Researcher: The target is a flowering-plant peptidyl-prolyl cis-trans isomerase, and the binder is a nanobody, numbered sequentially along its chain.

Target: MCRIHFTESKLRISVRQGSTIEGLQEFSDQVKKMSNPKVFLDILIGKMKAGRVVMELFADITPKTVENFRALCTGEKGIGISGKPLHYKGSAFHRIIPSFMCQGGDFTNGNGTGGESIYGAKFADENFRVKHTGPGVLSMANAGPNTNGSQFFICTEKTTWLDGKHVVFGKVVDGYSVVKEMEKVGSGSGKTSATVVIEDCGQITEN

Starting nanobody: QVQLQESGGGLVQPGGSLRLSCAASGTIISRIAIGWYRQAPGKERELVASINPYGRIYYAESVEGRFTISRDNVKNTLYLQMNSLKPEDTAMYYCRDIMAFSWGQGTQVTVSS

Backbone model:
Amino acid sequence: MCRIHFTESKLRISVRQGSTIEGLQEFSDQVKKMSNPKVFLDILIGKMKAGRVVMELFADITPKTVENFRALCTGEKGIGISGKPLHYKGSAFHRIIPSFMCQGGDFTNGNGTGGESIYGAKFADENFRVKHTGPGVLSMANAGPNTNGSQFFICTEKTTWLDGKHVVFGKVVDGYSVVKEMEKVGSGSGKTSATVVIEDCGQITEN
Amino acid sequence: QVQLQESGGGLVQPGGSLRLSCAASGTIISRIAIGWYRQAPGKERELVASINPYGRIYYAESVEGRFTISRDNVKNTLYLQMNSLKPEDTAMYYCRDIMAFSWGQGTQVTVSS
Repeated sequence: MCRIHFTESKLRISVRQGSTIEGLQEFSDQVKKMSNPKVFLDILIGKMKAGRVVMELFADITPKTVENFRALCTGEKGIGISGKPLHYKGSAFHRIIPSFMCQGGDFTNGNGTGGESIYGAKFADENFRVKHTGPGVLSMANAGPNTNGSQFFICTEKTTWLDGKHVVFGKVVDGYSVVKEMEKVGSGSGKTSATVVIEDCGQITEN
Repeated sequence: QVQLQESGGGLVQPGGSLRLSCAASGTIISRIAIGWYRQAPGKERELVASINPYGRIYYAESVEGRFTISRDNVKNTLYLQMNSLKPEDTAMYYCRDIMAFSWGQGTQVTVSS
């Protein structure tokens, strides 16, 4: 078996059965996934601290979309064109539909009509390579093709009809139970029975 | 390009019935989560009824039991059957993909004696 296992050894490609080349590709894919940024949202439901949602952002697949979301979590870009901070901190999940998704990220208007990207008001759909496969999928809300701003949603169900229309760029990797608590205060119309707010957010840095 | 055209509104007496239609082009009705919204004068738009590709249906509490959403996949058309109409059902009615932002012209429903 000519699989390559990297801890301290040099990379070597040998002409053998095709499994050596496949093994190198699998290793390269794992390294890229290990470098994907992680971000957190600390959720307040009404007056109660509901906990932390941690998300992996697929920088290896949608780097431009990921960089927008990551920077809006840290607030590092300062003030946007709207005159408001480019920052999710303090913004609401304004539309929560049980057995579908939780939507937020409108830090300019708070009601689904606003938001702004770090690149300007809107930016293009980067690609549709990742599908809406189930709960915990993180995807961009929009108003039609190439209208990504800052609004996003976290799926609570498989939503395959959104494939090819909304850019998937990450997934929840910890704290999905918090998303389930958010879902409980939603409704069929999306109106929430208690406020759902991002009390704090940022990037998780690992040593 | 996606186009949704509402029709079927009009003037009706309390207790009467209307059927609204939404003809679609550039999209397939059975492949989207689509619904009927309404906006009364001076009020915010509200979702009245919706149906998703899995057949899950939502009704606002104010219309449940009186309104029925349906779709005809051959005609690519969404319907809202409105029975037992009340004056408070008076509004401009719109159909649209519930994930979209844009609004069409709508169709006016007026319930008065």

How does it sit?

Modeller: All structures and binding effects here are model predictions, not laboratory measurements. The binder's Ala33 in CDR1 and Asn52, Pro53 and Tyr54 in CDR2 gather around the target's helical Trp161. Also in CDR2, Arg56 pairs with the target's Glu157, and Tyr58 rests against its Gly188 and Ser189. From CDR3, Ile98 and Met99 cover the target's Phe100, in a strand, while Phe101 meets its loop residue Ala143. Each step is compared with the parent, the best design so far.

Researcher: What does Pro53Leu + Ile98Val do?

Modeller: It underperforms in silico by a wide margin, with no reliable pose. Pro53 lies against the target's Trp161, and Ile98 touches its Phe100 and hydrogen-bonds through the backbone to its Arg95. Leucine may loosen CDR2 and valine offers less hydrophobic surface, but their effects cannot be separated.

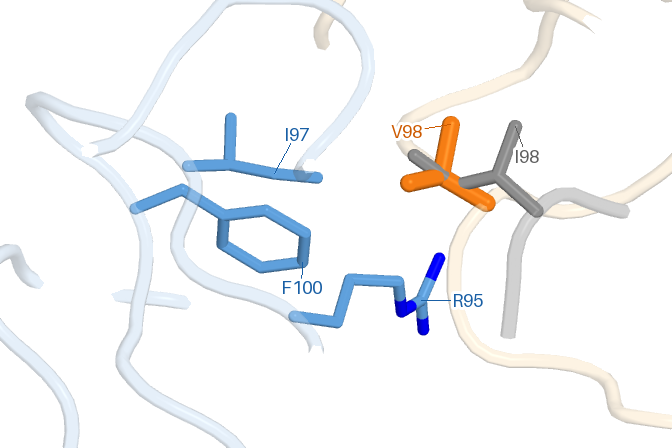
Ile98Val near the target's Arg95, Ile97 and Phe100, with the old side chain gray, the new one orange and target residues blue. These views use one predicted model apiece and draw its polar contacts as dashes; only those that persist from model to model count as bonds in the text.

Researcher: And Pro53Ala + Tyr54Arg?

Modeller: This pair badly underperforms in silico, and its placement is uncertain. In the parent both residues touch the target's Trp161, and Tyr54 hydrogen-bonds to the backbone of its Lys158. Losing either proline's rigidity or tyrosine's ring could be responsible.

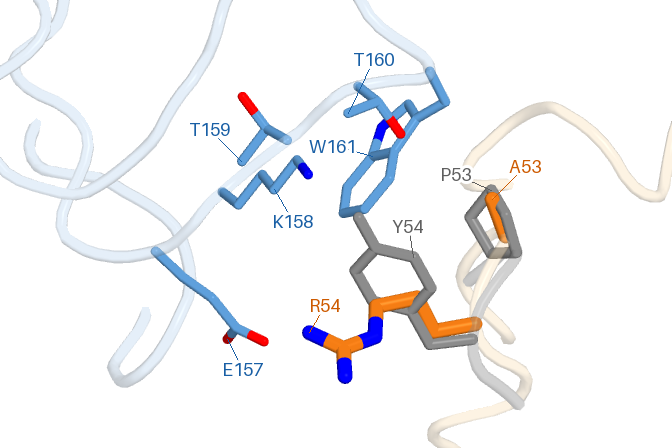
Pro53Ala + Tyr54Arg laid onto the parent's pose, near the target's Glu157, Lys158 and Trp161.

Researcher: How about Arg31Phe + Ala33Ile, in CDR1?

Modeller: The variant underperforms heavily in silico. Arg31 only grazes the target's Trp161, while Ala33 sits against it. Both swaps add hydrophobic bulk, yet no convincing pose emerges, so greasiness alone seems insufficient beside this ring.

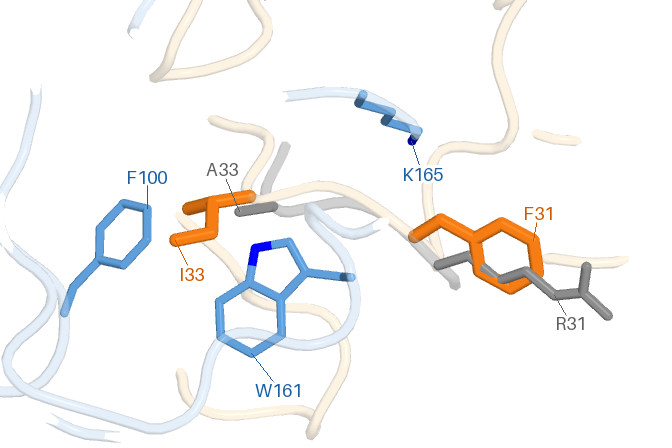
Arg31Phe + Ala33Ile near the target's Phe100, Trp161 and Lys165.

Researcher: What comes of Ile32Val + Asn52His?

Modeller: It underperforms in silico, by a lot, and cannot be placed reliably. Ile32 in CDR1 brushes the target's Trp161 and Lys165, and Asn52 leans on Trp161. Histidine might crowd that spot, or valine might support the loop less well.

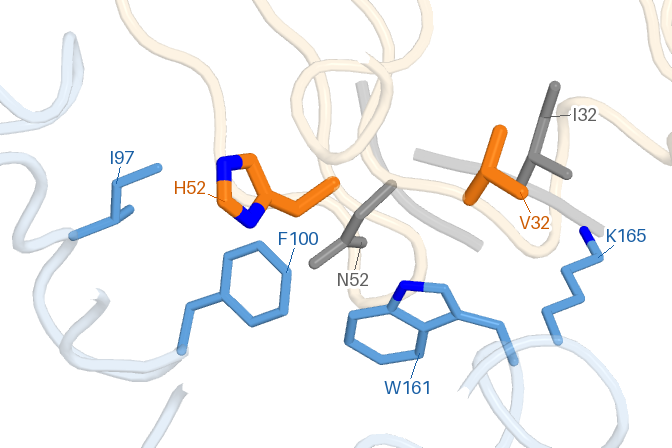
Ile32Val + Asn52His near the target's Phe100, Trp161 and Lys165.

Researcher: What about Tyr54Ile alone?

Modeller: On its own it sharply underperforms in silico, leaving no trustworthy pose. Tyrosine both touches the target's Trp161 and hydrogen-bonds to the Lys158 backbone. Isoleucine is shorter, branched and without a polar tip, which suggests this position needs reach and a polar end.

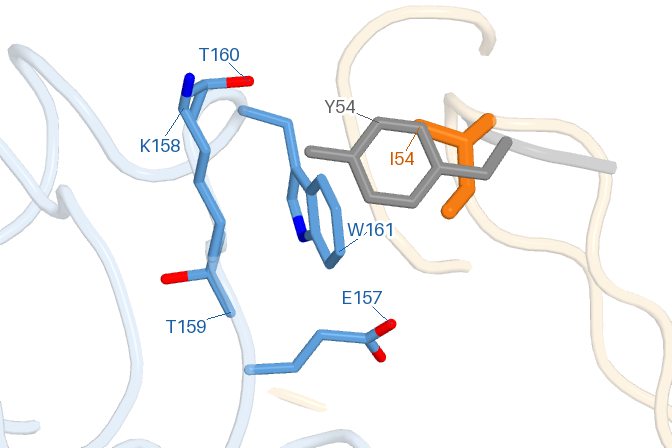
Tyr54Ile near the target's Glu157, Lys158 and Trp161.

Researcher: How does Tyr58Trp + Phe101Arg fare?

Modeller: It outperforms the parent in silico and takes its place. Trp58 keeps tyrosine's contact with the target's Gly188 and Ser189, using a broader ring. Arg101 touches the target's Asn142 as well as the Ala143 that phenylalanine met. A long polar side chain plausibly suits that loop, though either swap could supply the gain.

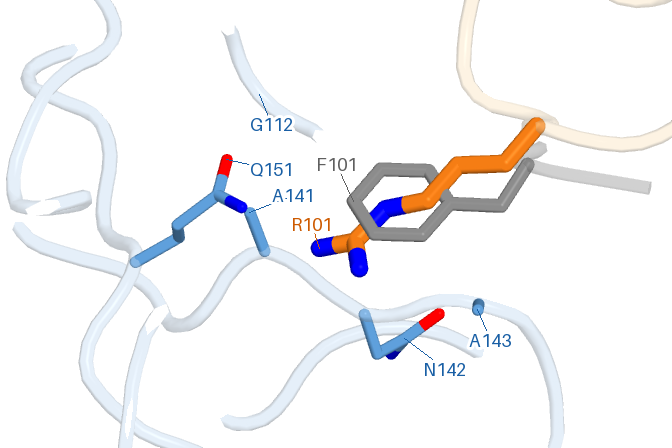
Phe101Arg near the target's Ala141, Asn142 and Ala143.

Researcher: What happens with Ile32Leu + Arg56Leu?

Modeller: The pair falls far behind, underperforming in silico with no dependable pose. Ile32 has only glancing contacts, but Arg56 forms a salt bridge with the target's Glu157 and a hydrogen bond to its Ser99 backbone. Leucine's side chain can do neither, making Arg56Leu the likelier cause.

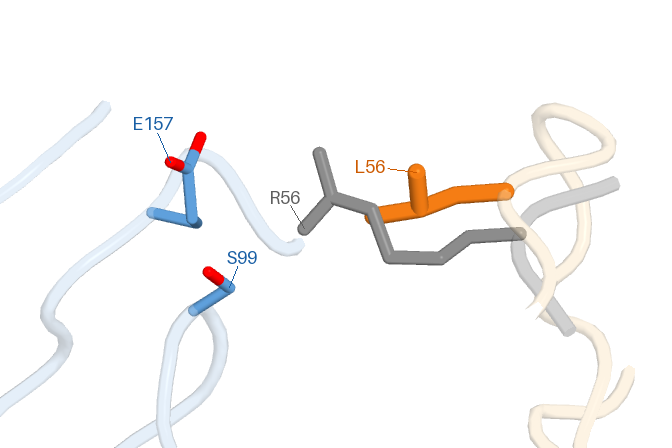
Arg56Leu near the target's Ser99 and Glu157.

Researcher: And Met99Ile + Arg101Lys, in CDR3?

Modeller: Together they underperform severely in silico, and the pose becomes uncertain. The parent's Met99 nestles against the target's Phe100, Phe153 and Leu162, where branched isoleucine may fit less well than a flexible chain. Lysine also drops Arg101's broad guanidinium tip, so the cause is unresolved.

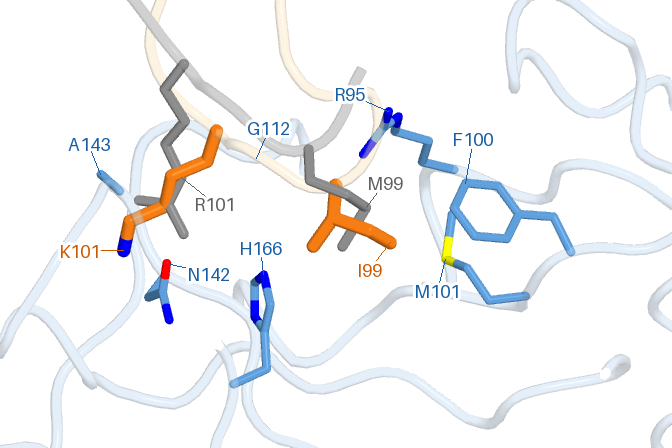
Met99Ile + Arg101Lys near the target's Arg95, Phe100, Asn142 and Ala143.

Researcher: What does Ala33Arg + Asn52Gln give?

Modeller: A design that greatly underperforms in silico and has no settled placement. In this parent Ala33 touches the target's Trp161 and Asn52 just skims it. Both replacements are longer, and arginine may bring an unpartnered charge into an aromatic patch.

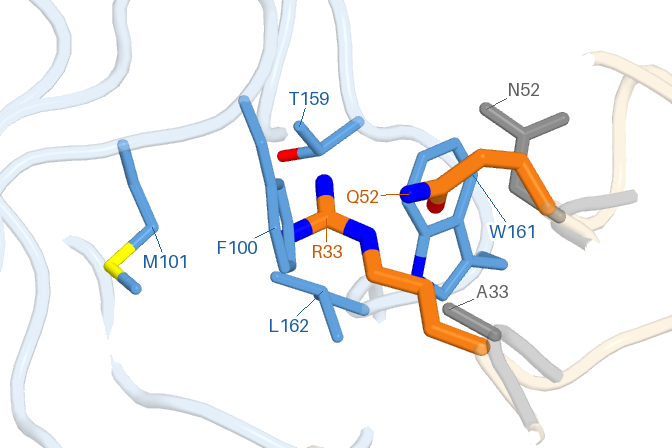
Ala33Arg + Asn52Gln laid onto the parent's pose, near the target's Phe100, Trp161 and Leu162.

Researcher: How about Arg31Ser + Tyr54Lys?

Modeller: This one outperforms in silico and becomes the parent. Ser31, like arginine, only brushes the target's Trp161 and Lys165. Lys54 keeps tyrosine's contact with Trp161 and adds a salt bridge to the target's Glu157 and a hydrogen bond to its Lys158 backbone, while Ala33 slips off Trp161. Lysine's reach and charge probably help, though removing a positive charge near Lys165 might too.

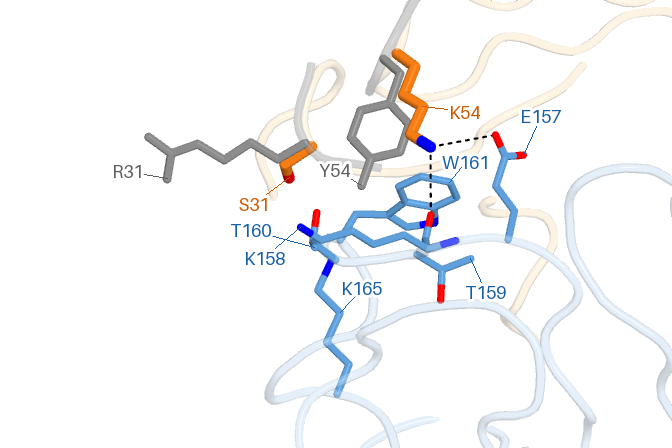
Arg31Ser + Tyr54Lys near the target's Glu157, Lys158, Trp161 and Lys165.

Researcher: What is the effect of Ile98Thr?

Modeller: It underperforms drastically in silico, with no credible pose. Threonine retains the backbone that bonds to the target's Arg95, but offers its Phe100 a smaller, more polar side chain. Hydrophobic packing may be what holds that backbone in place.

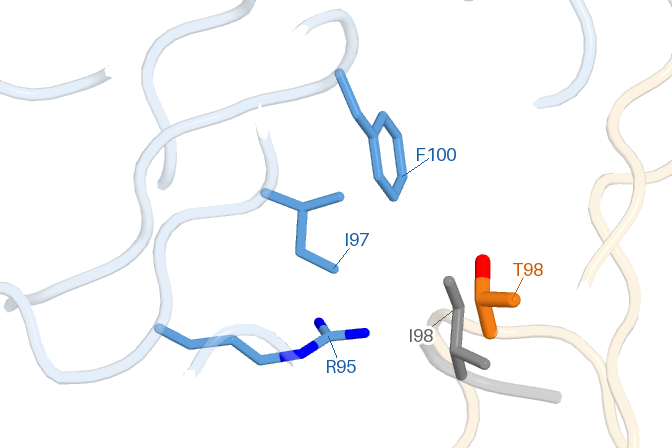
Ile98Thr near the target's Arg95, Ile97 and Phe100.

Researcher: And Asn52Asp + Arg101Lys?

Modeller: The pair underperforms in silico, plainly though not drastically. Asp52 loses asparagine's faint touch on the target's Trp161, and its charge may be unwelcome near Glu157. Lys101 touches the target's Ala143, as arginine does here. Since lysine allows a pose in this setting, Met99Ile looks more suspect in the earlier pairing.

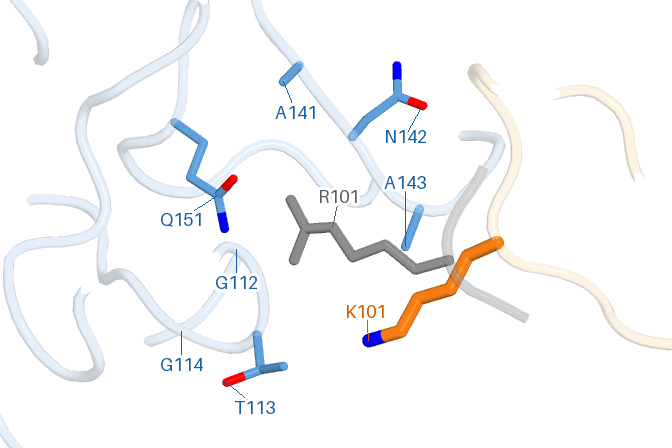
Arg101Lys near the target's Ala141, Asn142 and Ala143.

Researcher: What does Ala33Tyr do?

Modeller: It outperforms in silico by a wide margin and is carried forward. Alanine hardly reaches the target's Trp161, whereas tyrosine lies against its Phe100, probably filling open space with ring-to-ring contact. The gain comes even though Lys54 loses its hydrogen bond to the target's Lys158 and Met99 its contact with Leu162.

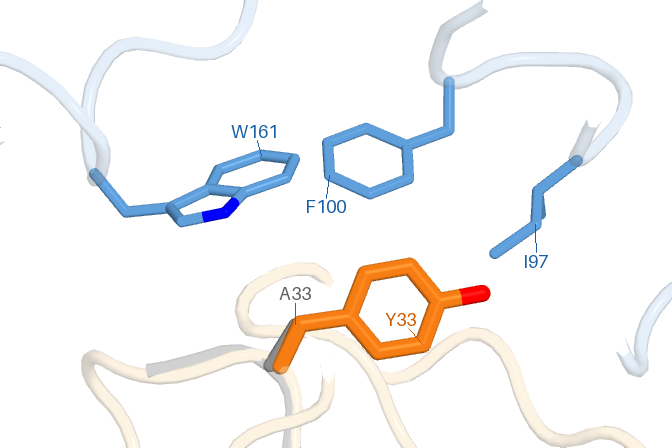
Ala33Tyr near the target's Ile97, Phe100 and Trp161.

Researcher: And Pro53Tyr?

Modeller: That swap strongly underperforms in silico. Tyr53 keeps proline's contact with the target's Trp161 and adds a hydrogen bond to the Lys158 backbone. The binder's Ile32, Tyr33 and Asp97 also gain contacts with Trp161. None of this explains the loss, but every variant replacing Pro53 has suffered, so its ring may set CDR2's shape.

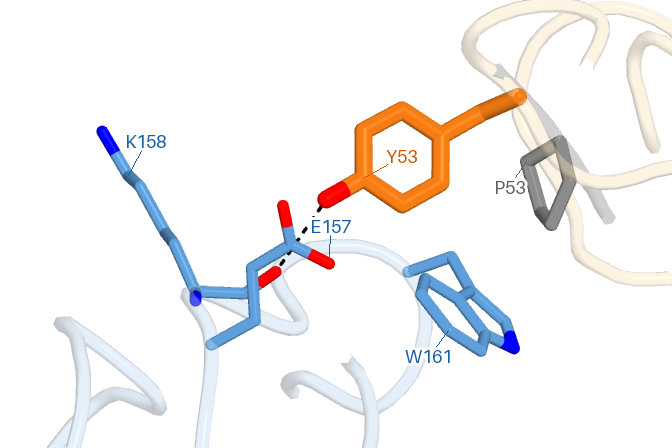
Pro53Tyr near the target's Glu157, Lys158 and Trp161.

Researcher: How does Ile98Gln compare?

Modeller: It underperforms in silico, far below the parent. The backbone bond to the target's Arg95 survives, but the packing against its Phe100 goes. New contacts from Tyr33 to the target's Trp161 and Met99 to its Leu162 do not compensate. As with threonine, a polar side chain seems ill suited here.

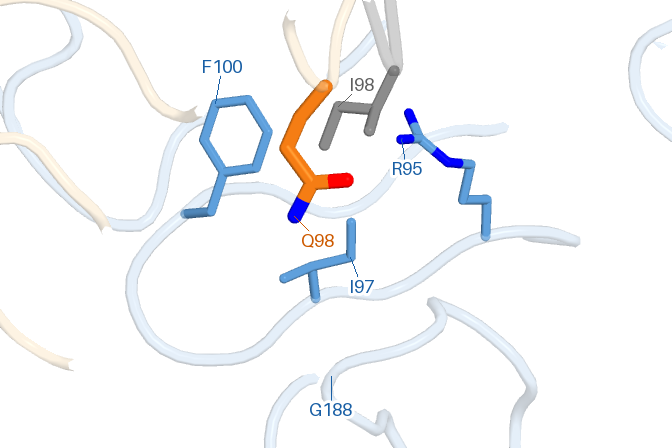
Ile98Gln near the target's Arg95, Ile97 and Phe100.

Researcher: What about Ser31Ile + Arg101Ser?

Modeller: The combination underperforms substantially in silico. In this parent Arg101 touches the target's Asn142 and Ala143 and hydrogen-bonds to the Asn142 backbone. Ser101 touches and bonds to Ala143 but loses Asn142, perhaps for lack of reach. Ile31 still grazes the target's Trp161 but leaves Lys165, and could share the blame. Tyr33 and Met99 again pick up Trp161 and Leu162.

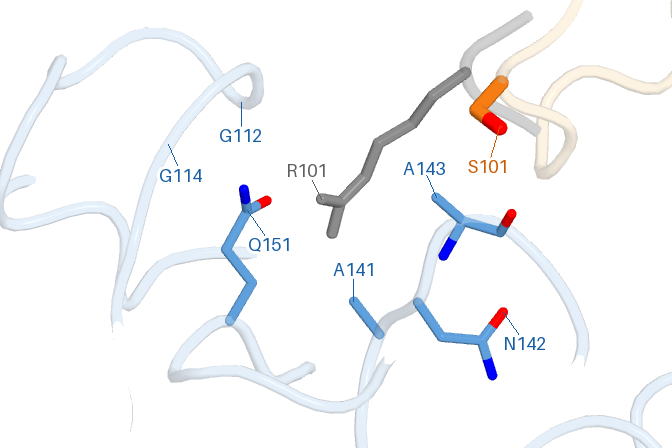
Arg101Ser near the target's Ala141, Asn142 and Ala143.

Researcher: And Ser31Leu + Arg101Val?

Modeller: This too underperforms in silico by a large margin. Val101 keeps only the contact with the target's Ala143, and Leu31 merely skims its Trp161. Losing Asn142 is again a plausible cause, but both steps also make binder position 31 hydrophobic, so neither effect is isolated.

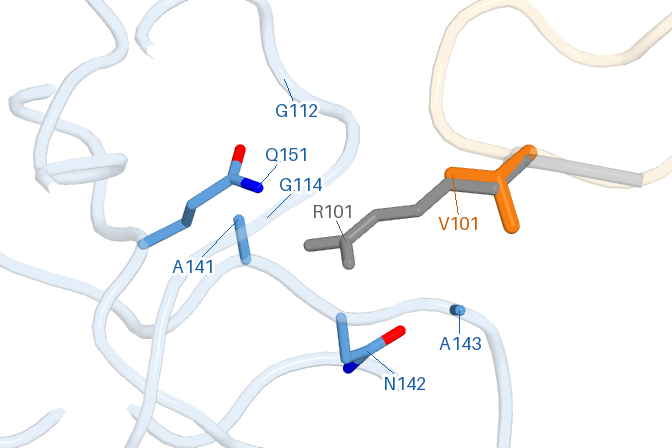
Arg101Val near the target's Ala141, Asn142 and Ala143.

Researcher: What happens with Tyr33Leu?

Modeller: It steeply underperforms in silico, and no reliable pose remains. Leucine is hydrophobic but lacks the flat ring that meets the target's Phe100. Alanine does allow a pose, so leucine's branched shape may actively get in the way.

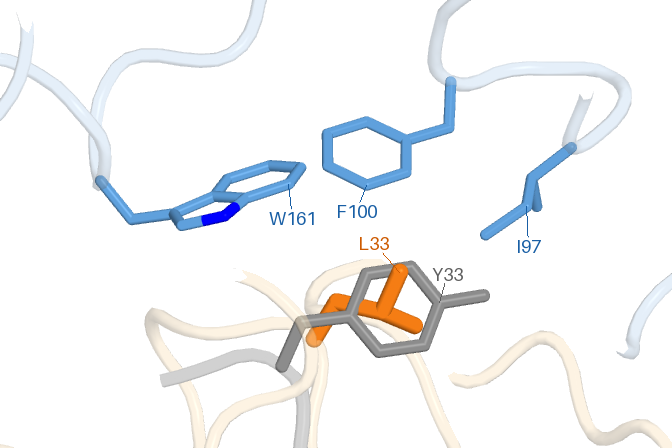
Tyr33Leu near the target's Ile97, Phe100 and Trp161.

Researcher: Which design is best overall?

Modeller: The one carrying Arg31Ser + Ala33Tyr + Tyr54Lys + Tyr58Trp + Phe101Arg. It far outperforms the start in silico, and its predicted interface is confident.

Final nanobody: QVQLQESGGGLVQPGGSLRLSCAASGTIISSIYIGWYRQAPGKERELVASINPKGRIWYAESVEGRFTISRDNVKNTLYLQMNSLKPEDTAMYYCRDIMARSWGQGTQVTVSS

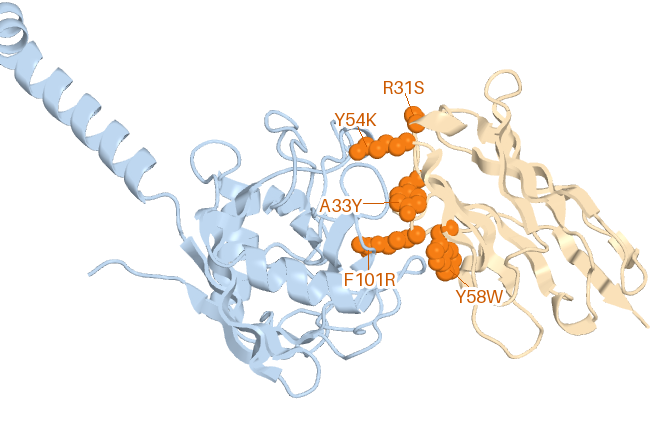
The final complex, with the target pale blue, the binder pale orange and side chains that differ from the start as orange spheres.

Researcher: So what does this target want from a binder?

Modeller: The predictions favor a hydrophobic core around the target's Phe100, made of the binder's aromatic Tyr33, Ile98 and flexible Met99. Ile98 also bonds through its backbone to the target's Arg95, and Met99 reaches its Phe153. Beside this core, they favor keeping Pro53 against the target's Trp161.

At the edges they favor long, positively charged side chains: Lys54 and Arg56 at the target's Glu157, and Arg101 along its Asn142 and Ala143. Trp58 covers the target's Gly188 and Ser189, with framework Leu47 also touching Ser189, and binder position 31 does well as a small serine. Support is firmest for Tyr33, Ile98 and Pro53, each tested by single swaps, while most other preferences rest on pairs.

The predictions argue against polar side chains at binder position 98, branched aliphatic ones at 33 or 54, and replacing Pro53, even when that adds contacts.